Scientist: How does a nanobody grip a mostly helical surface where oily methionines and leucines lie among polar groups that are costly to strip of water? That is the problem posed by this DUF4359 domain-containing protein from Edaphocola.

The target sequence is: MKKWFAFLIIFILTGLTMWLTNPGQDKHEKAVAKAITEALSEEKVRLTEAGSLPPMLKELNEDMLDMMISPLVNQSVTREDYVVYSLTRLKLGAEDHRVGIGLFGKVFIAPQLKTTIKDNIQQYLK

The starting nanobody is: QVQLQESGGGLVQAGGSLRLSCKASGITLSNYLMTWYRQAPGKERELVALIASNGAPKTVDSVKGRFTISRDNVQNTVYLEMNNLKPEDTAVYYCNAINIPGGLNYWGQGTQVTVSS

Structure prediction before any mutation:
């Protein structure tokens, strides 16, 4: 009986901690923006090292990449609140996609987002 | 059916001005990065200017101070104001709408700009 109370108390404290640390909209936006910016930078490096960087991309620097991403992310990211955790939804055109989860103060972005961004860049360059 | 239609090109004397327009149908431009590219005969297509979805503009150094990009979300149109035109600005100018996260990319057919000396 005393051990059962200890499990109940731990369960309640865990739930309270999750509620207090549930990431807000700003953290969800920043996590998505970071993931997309990393994907773009990684692809630009890959193309540069392969000698394949098209002339039309040469003048894109980190400031221009941020201009490309931050406004779209700020308009497109929705935090879906589930009290003790939250989901990251990203509106891509007419479709709305789950791309991450907020838990214990952090937002975890699905690796598939980076893959999708890199594929989209490749299609753009063809 | 998404369509970007450029207009406003033509023949102009060096030092003159033109205003290019890119009107979109089938999409809402506020969701896109809008860019102008140009392609001179025998050359690769090159970036000229871009304008972010929030309206922040950027131009390449070779046209800085002469070209201005702007957008009108009510008219669903992007503009390229070209001043002090030079013969080296002669090219076909293309409008592009892109949303990289969405995998969405649309091009216009282009408008010819010819600058005579």

Colleague: Both chains are numbered sequentially, without an antibody numbering scheme. The structures are computed, so every effect on binding is a prediction rather than a measurement.

Scientist: The first trial is S53->T/G102->V. In the binder's CDR2, S53 grazes target P71, L72 and Q75, while G102 in CDR3 brushes target L92 and N120. What happens?

Colleague: The pair is expected to hurt, and the variant has no reliable placement. Valine may restrict a loop that needs glycine's flexibility, but the two effects cannot be separated.

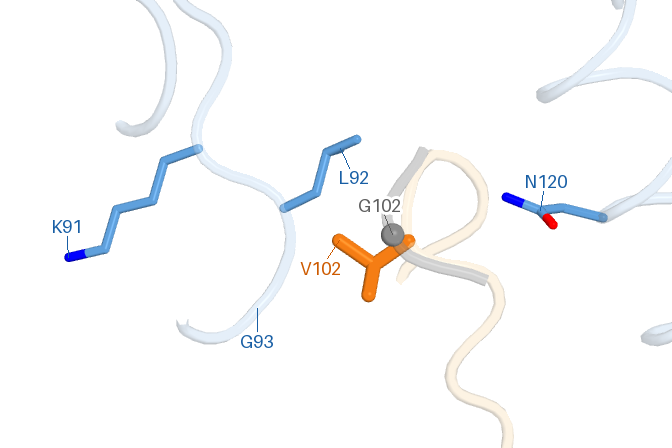
G102->V near target L92, G93 and N120, with the old side chain gray, the new one orange and target residues blue. Each close-up shows one of several predicted models, with close polar atoms joined by dashes; the text counts only contacts that most of the models share.

Scientist: From the start again, what about L50->I/I100->Y? L50 in CDR2 rests on target M67. I100 in CDR3 meets target L40, and its backbone hydrogen-bonds to N120.

Colleague: This is expected to hurt binding. With no trustworthy pose, it is unclear whether the shifted branch at 50 or the ring at 100 is responsible.

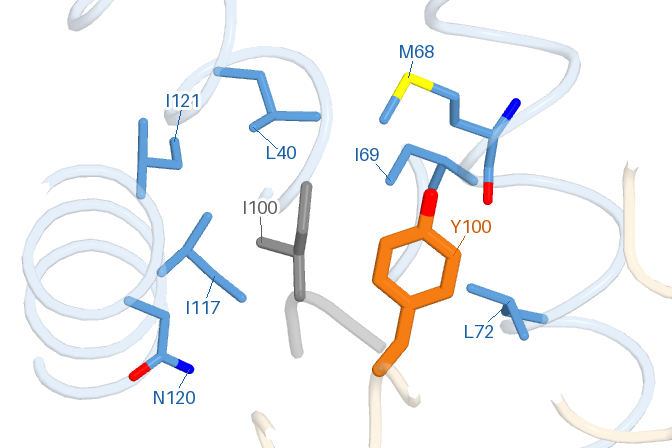
I100->Y laid onto the earlier design's pose, near target L40, I69, I117 and I121.

Scientist: And G102->D alone, at the glycine skimming target L92 and N120?

Colleague: That is expected to hurt, and the pose is uncertain. Since both valine and aspartate variants fare worse, I infer that this position has little room or needs glycine's backbone freedom.

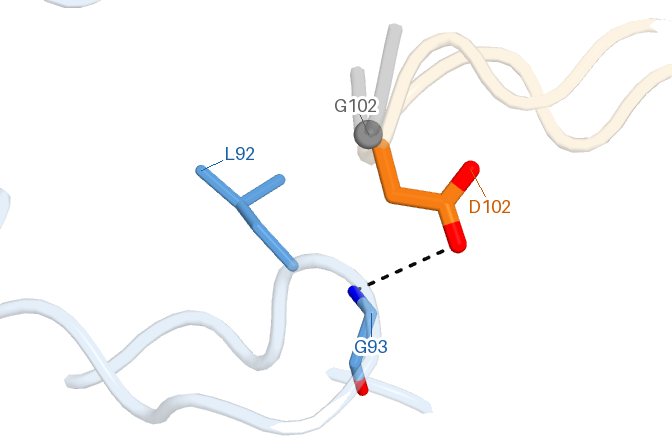
G102->D beside target L92 and G93.

Scientist: N96 in CDR3 hydrogen-bonds to target Y124. How does N96->Y fare?

Colleague: The substitution is expected to hurt. No dependable pose emerges, though a ring replacing a compact amide could crowd Y124.

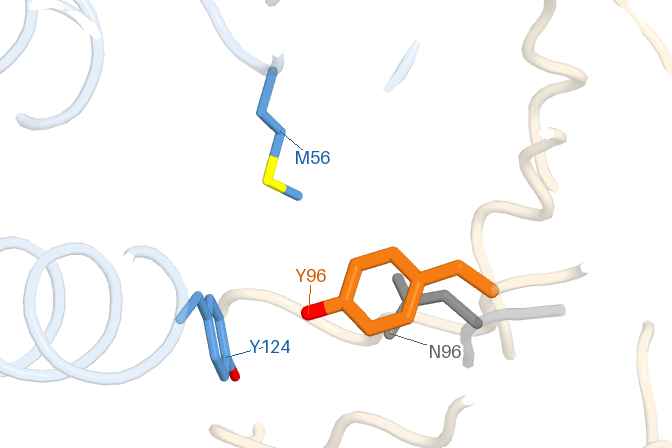
N96->Y near target M56 and Y124.

Scientist: Take N54->D/N99->G. N54 in CDR2 lies against target P71, and N99 in CDR3 just reaches target L72.

Colleague: Together they are expected to hurt greatly, and the placement is unresolved. A charge beside proline may be costly, or glycine may loosen CDR3.

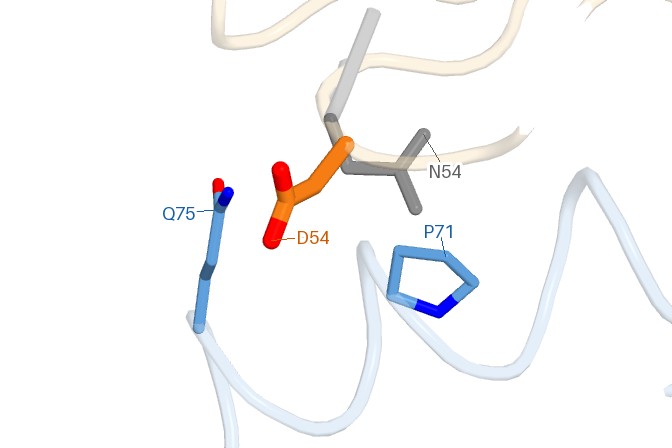
N54->D near target P71 and Q75.

Scientist: What of N54->L/N105->D? That changes the same neighbor of P71, plus a CDR3 asparagine resting on target Y124.

Colleague: It is expected to hurt badly, again without a credible pose. Both variants lacking N54 do poorly, which hints that its amide matters, but each has a second substitution. The starting nanobody remains the working design.

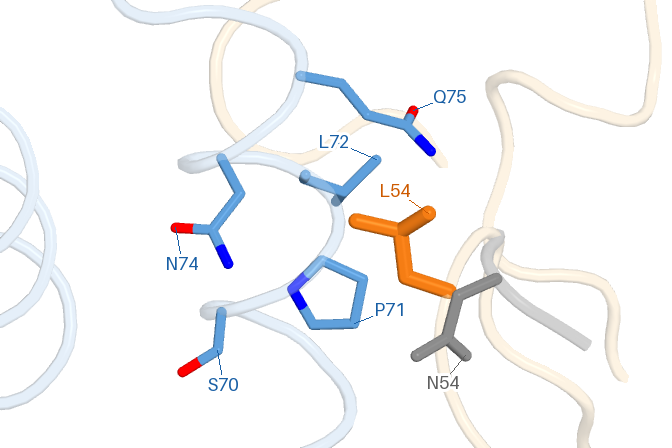
N54->L laid onto the earlier design's pose, near target P71, N74 and Q75.

Scientist: Consider K58->R/P101->L. K58 in CDR2 lies along target M64 and M67, and P101 in CDR3 contacts target I36 and I117.

Colleague: These are expected to help, and both enter the working design. R58 keeps the methionines and adds a salt bridge to target D63. L101 meets I36, L72 and L92, and its backbone hydrogen-bonds to N120. Unlike proline, leucine has a backbone NH and a side chain that can reach into a hydrophobic patch. Either substitution could explain the gain, which comes despite binder N96 losing its bond to Y124.

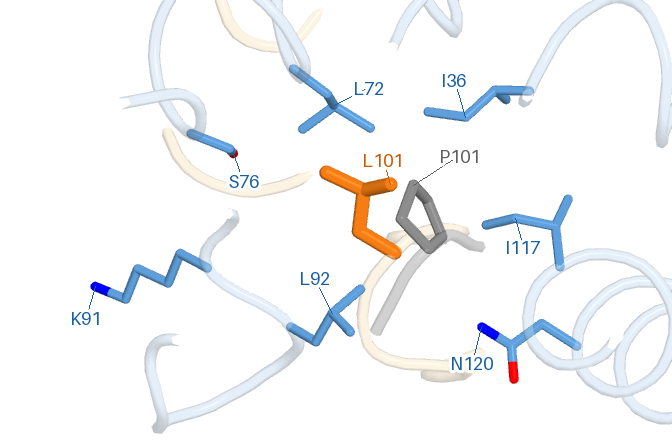
P101->L among target I36, L72, L92, I117 and N120.

Scientist: On that design, how about L50->F/S53->E? L50 now touches target M64 and M67, while S53 still only grazes P71, L72 and Q75.

Colleague: The combination is expected to hurt, so it is dropped. F50 contacts L60 and M64 but leaves M67, and E53 rests on P71. The ring may fit less well than leucine, or the carboxylate may dislike its nonpolar neighbors.

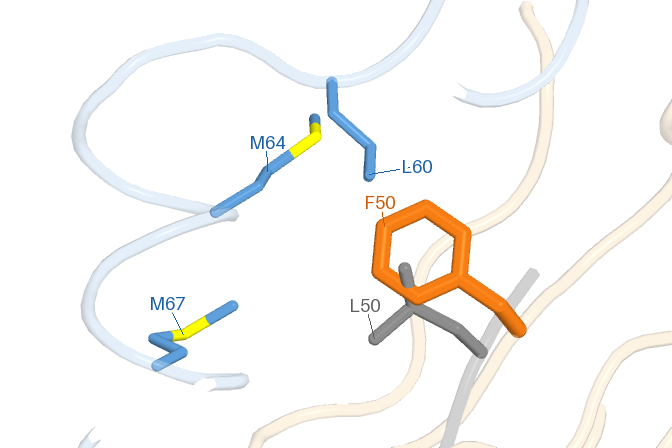
L50->F near target L60, M64 and M67.

Scientist: Then S53->V/I98->L, changing that lightly engaged serine and a CDR3 isoleucine against target Y124?

Colleague: This is expected to help, and both carry forward. V53 settles against P71, L72 and Q75, while L98 stays on Y124. Binder L50 also picks up M68, and binder A56 picks up M67. A small hydrophobe plausibly fills the space at 53 better than serine, although L98 may share the credit.

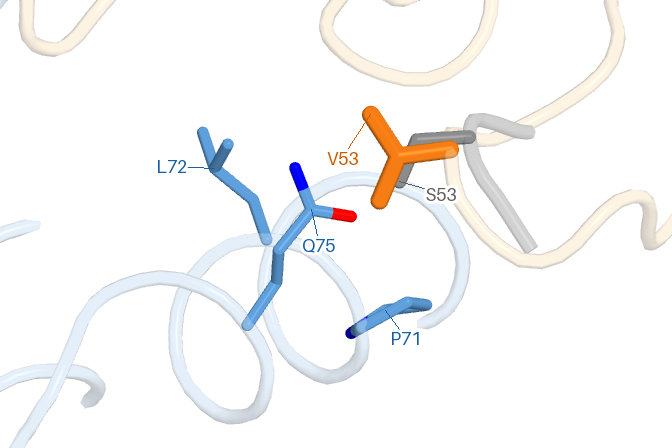
S53->V against target P71, L72 and Q75.

Scientist: What about L33->H/L50->T? L33 in CDR1 contacts target M68, and L50 now lies on M67 and M68.

Colleague: That pair is expected to hurt severely. H33 retains M68, but T50 only brushes M64. Making both leucines more polar probably leaves the methionines poorly covered, and the return of binder N96's bond to Y124 does not compensate.

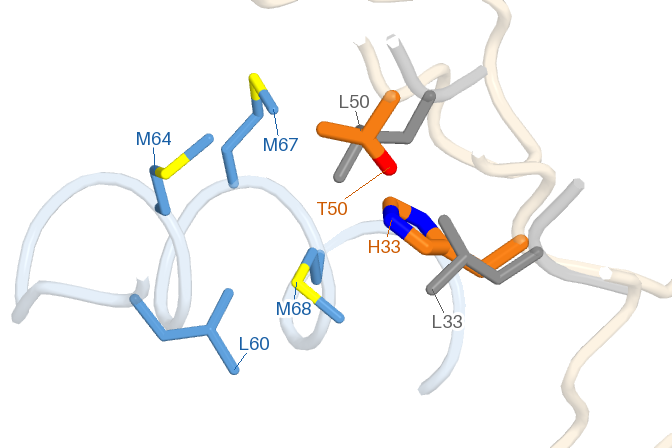
L50->T/L33->H near target L60, M64, M67 and M68.

Scientist: Next is A56->L/L101->M. A56 in CDR2 touches target M67. L101 sits among target I36, L72, L90 and L92, with its backbone bonded to N120.

Colleague: It is expected to hurt a great deal. L56 still meets M67. M101 gains V73 but loses L92 and the N120 bond, and binder N31 loses a hydrogen bond to Q75. Extra bulk at 56 or extra length at 101 may shift the loops. Neither substitution is kept.

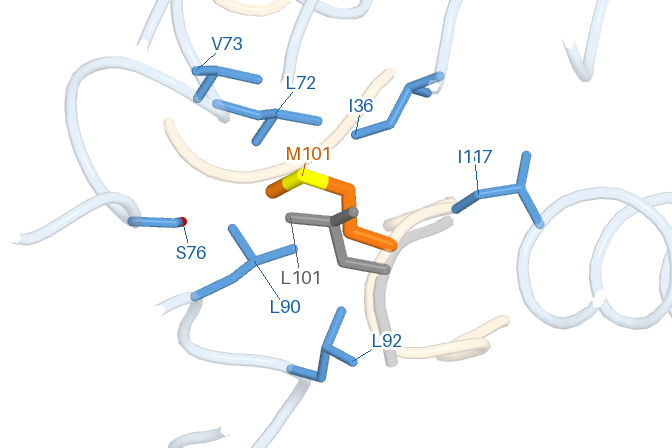
L101->M among target I36, L72, V73, L90 and L92.

Scientist: And L33->T by itself, at the leucine on target M68?

Colleague: This one is expected to help, and it joins the working design. T33 still contacts M68, while binder A52 gains M67, N99 gains L72 and W107 gains M56. The shorter side chain seems to let the surrounding surfaces sit closer.

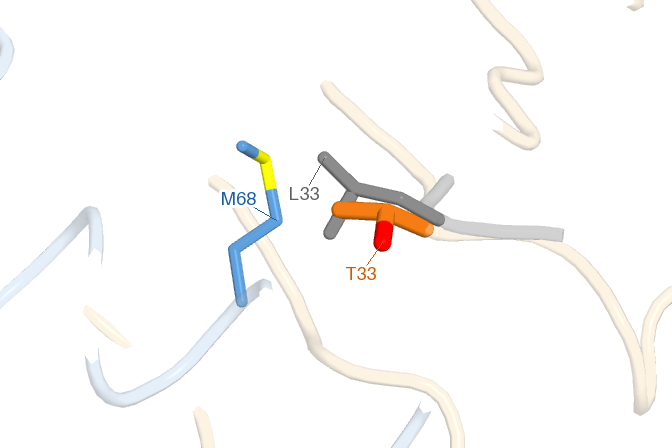
L33->T beside target M68.

Scientist: From there, take N31->D/T33->I in CDR1. N31 hydrogen-bonds to target Q75, and T33 rests on M68.

Colleague: Those are expected to hurt. D31 loses the bond and only skims L72 and Q75, while I33 keeps M68. Aspartate cannot donate a hydrogen bond as asparagine can, and isoleucine restores bulk, so either may contribute.

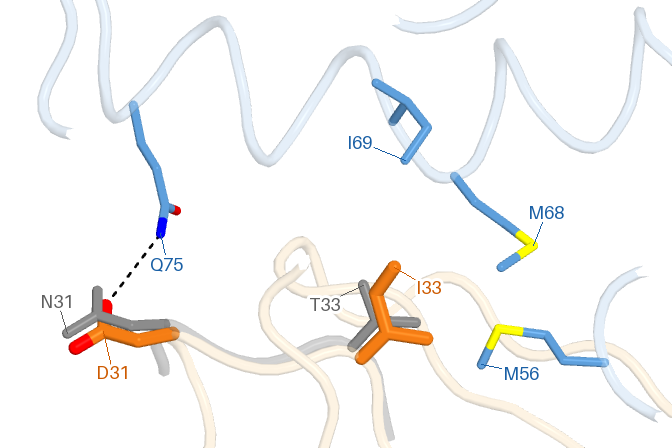
N31->D/T33->I near target M68, I69 and Q75.

Scientist: V53 lies against target P71, L72 and Q75. What does V53->Y do?

Colleague: It is expected to hurt markedly. Y53 keeps P71 and Q75 but loses L72, and binder A56 comes off M67. The ring is probably too large to let CDR2 lie close to the helix.

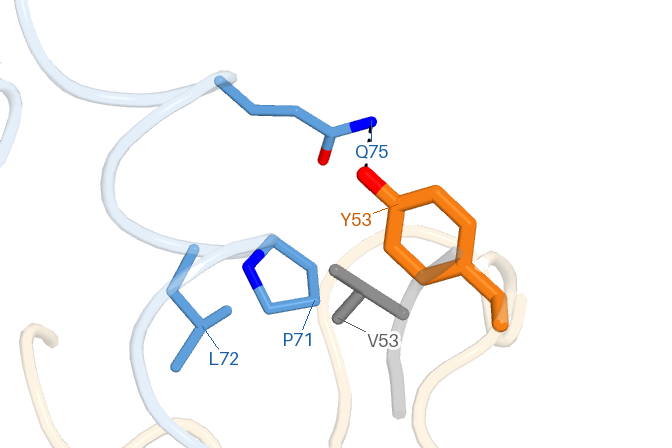
V53->Y near target P71, L72 and Q75.

Scientist: How about G103->D/N105->F in CDR3? G103 brushes target N120 and Q123, and N105 rests on Y124.

Colleague: The pair is expected to hurt. D103 finds no steady partner, and F105 stays on Y124. Binder L101 trades its backbone bond to N120 for one to target G93, suggesting that the loop shifts, though the cause is not isolated.

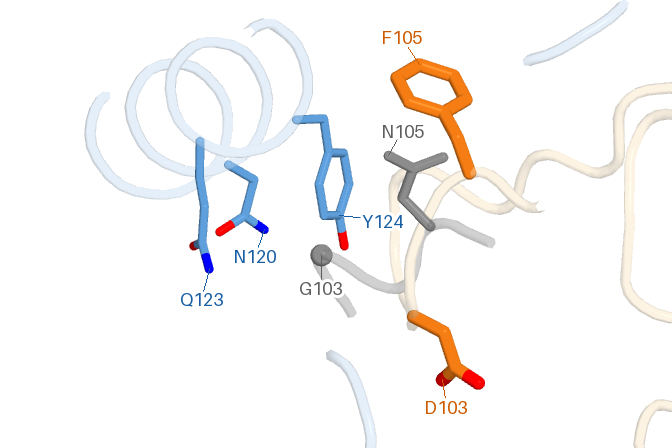
N105->F/G103->D near target N120, Q123 and Y124.

Scientist: And S30->T/L50->W? S30 in CDR1 grazes target Q75, and L50 covers target M64 and M67.

Colleague: They are expected to hurt greatly. T30 still only grazes Q75, while W50 moves to L60 and M68. Binder N31 and V53 lose Q75, and A52 loses M67. The large indole may prop the interface apart.

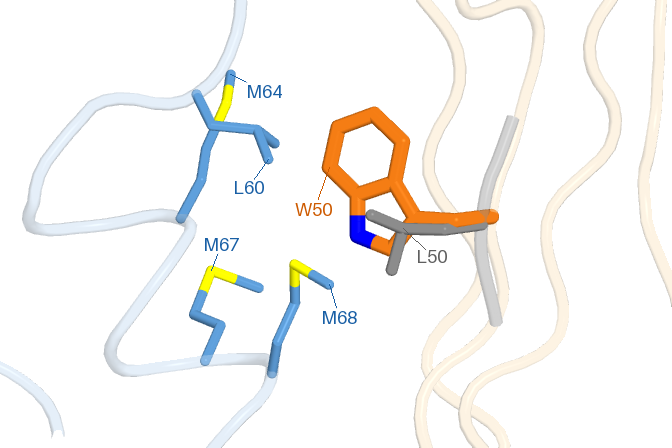
L50->W among target L60, M64, M67 and M68.

Scientist: What about I100->Y alone? I100 now contacts target N120 and I121, with a backbone bond to N120.

Colleague: It is expected to make little difference, so I100 stays. Y100 reaches L40, I69, I117, I121, Y124 and L125, and hydrogen-bonds to the backbone of I117. However, binder N31 and V53 lose Q75, and N99 loses L72. Gains around the ring appear to be offset elsewhere, so more contacts at one residue need not mean a better design.

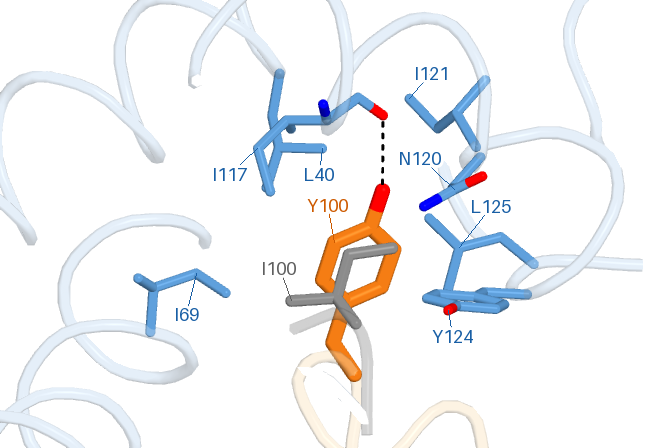
I100->Y among target L40, I69, I117, I121, Y124 and L125.

Scientist: Which design comes out best overall?

Colleague: The one carrying L33->T/S53->V/K58->R/I98->L/P101->L. It is predicted to bind far better than the start, and its interface is modeled with confidence.

Its sequence is: QVQLQESGGGLVQAGGSLRLSCKASGITLSNYTMTWYRQAPGKERELVALIAVNGAPRTVDSVKGRFTISRDNVQNTVYLEMNNLKPEDTAVYYCNALNILGGLNYWGQGTQVTVSS

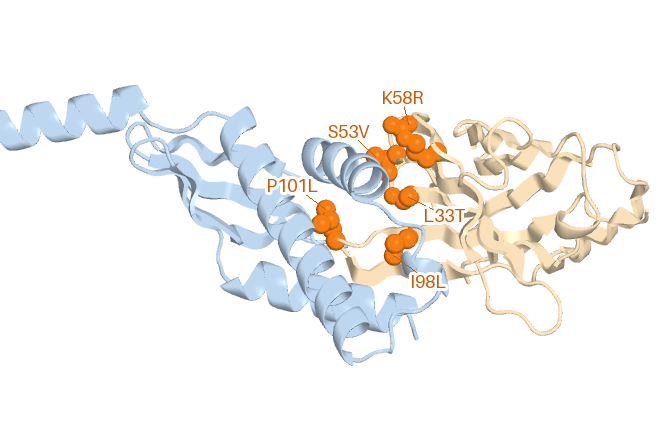
The whole final complex, with the target pale blue, the binder pale orange and side chains that differ from the start as orange spheres.

Scientist: So what does this target want from a binder?

Colleague: The predictions favor modest side chains fitted to its hydrophobic patches. Binder T33 and L50 cover target M64, M67 and M68, V53 lies on P71 and L72, and L101 reaches I36, L72 and L90. Target Y124 is surrounded by binder Y37, N96, L98 and N105, while framework Y37 and W107 cover target M56. Polar partners complete the fit: binder R58 with target D63, N31 with Q75, and the backbone at 100 and 101 with N120.

The predictions argue against aromatic rings at 50, 53 and 96, and against replacing G102 or, less certainly, N54. Every variant adding an acidic residue also fares worse, though most carry a second substitution. Position 100 can accommodate a ring in the final design, but with no predicted gain.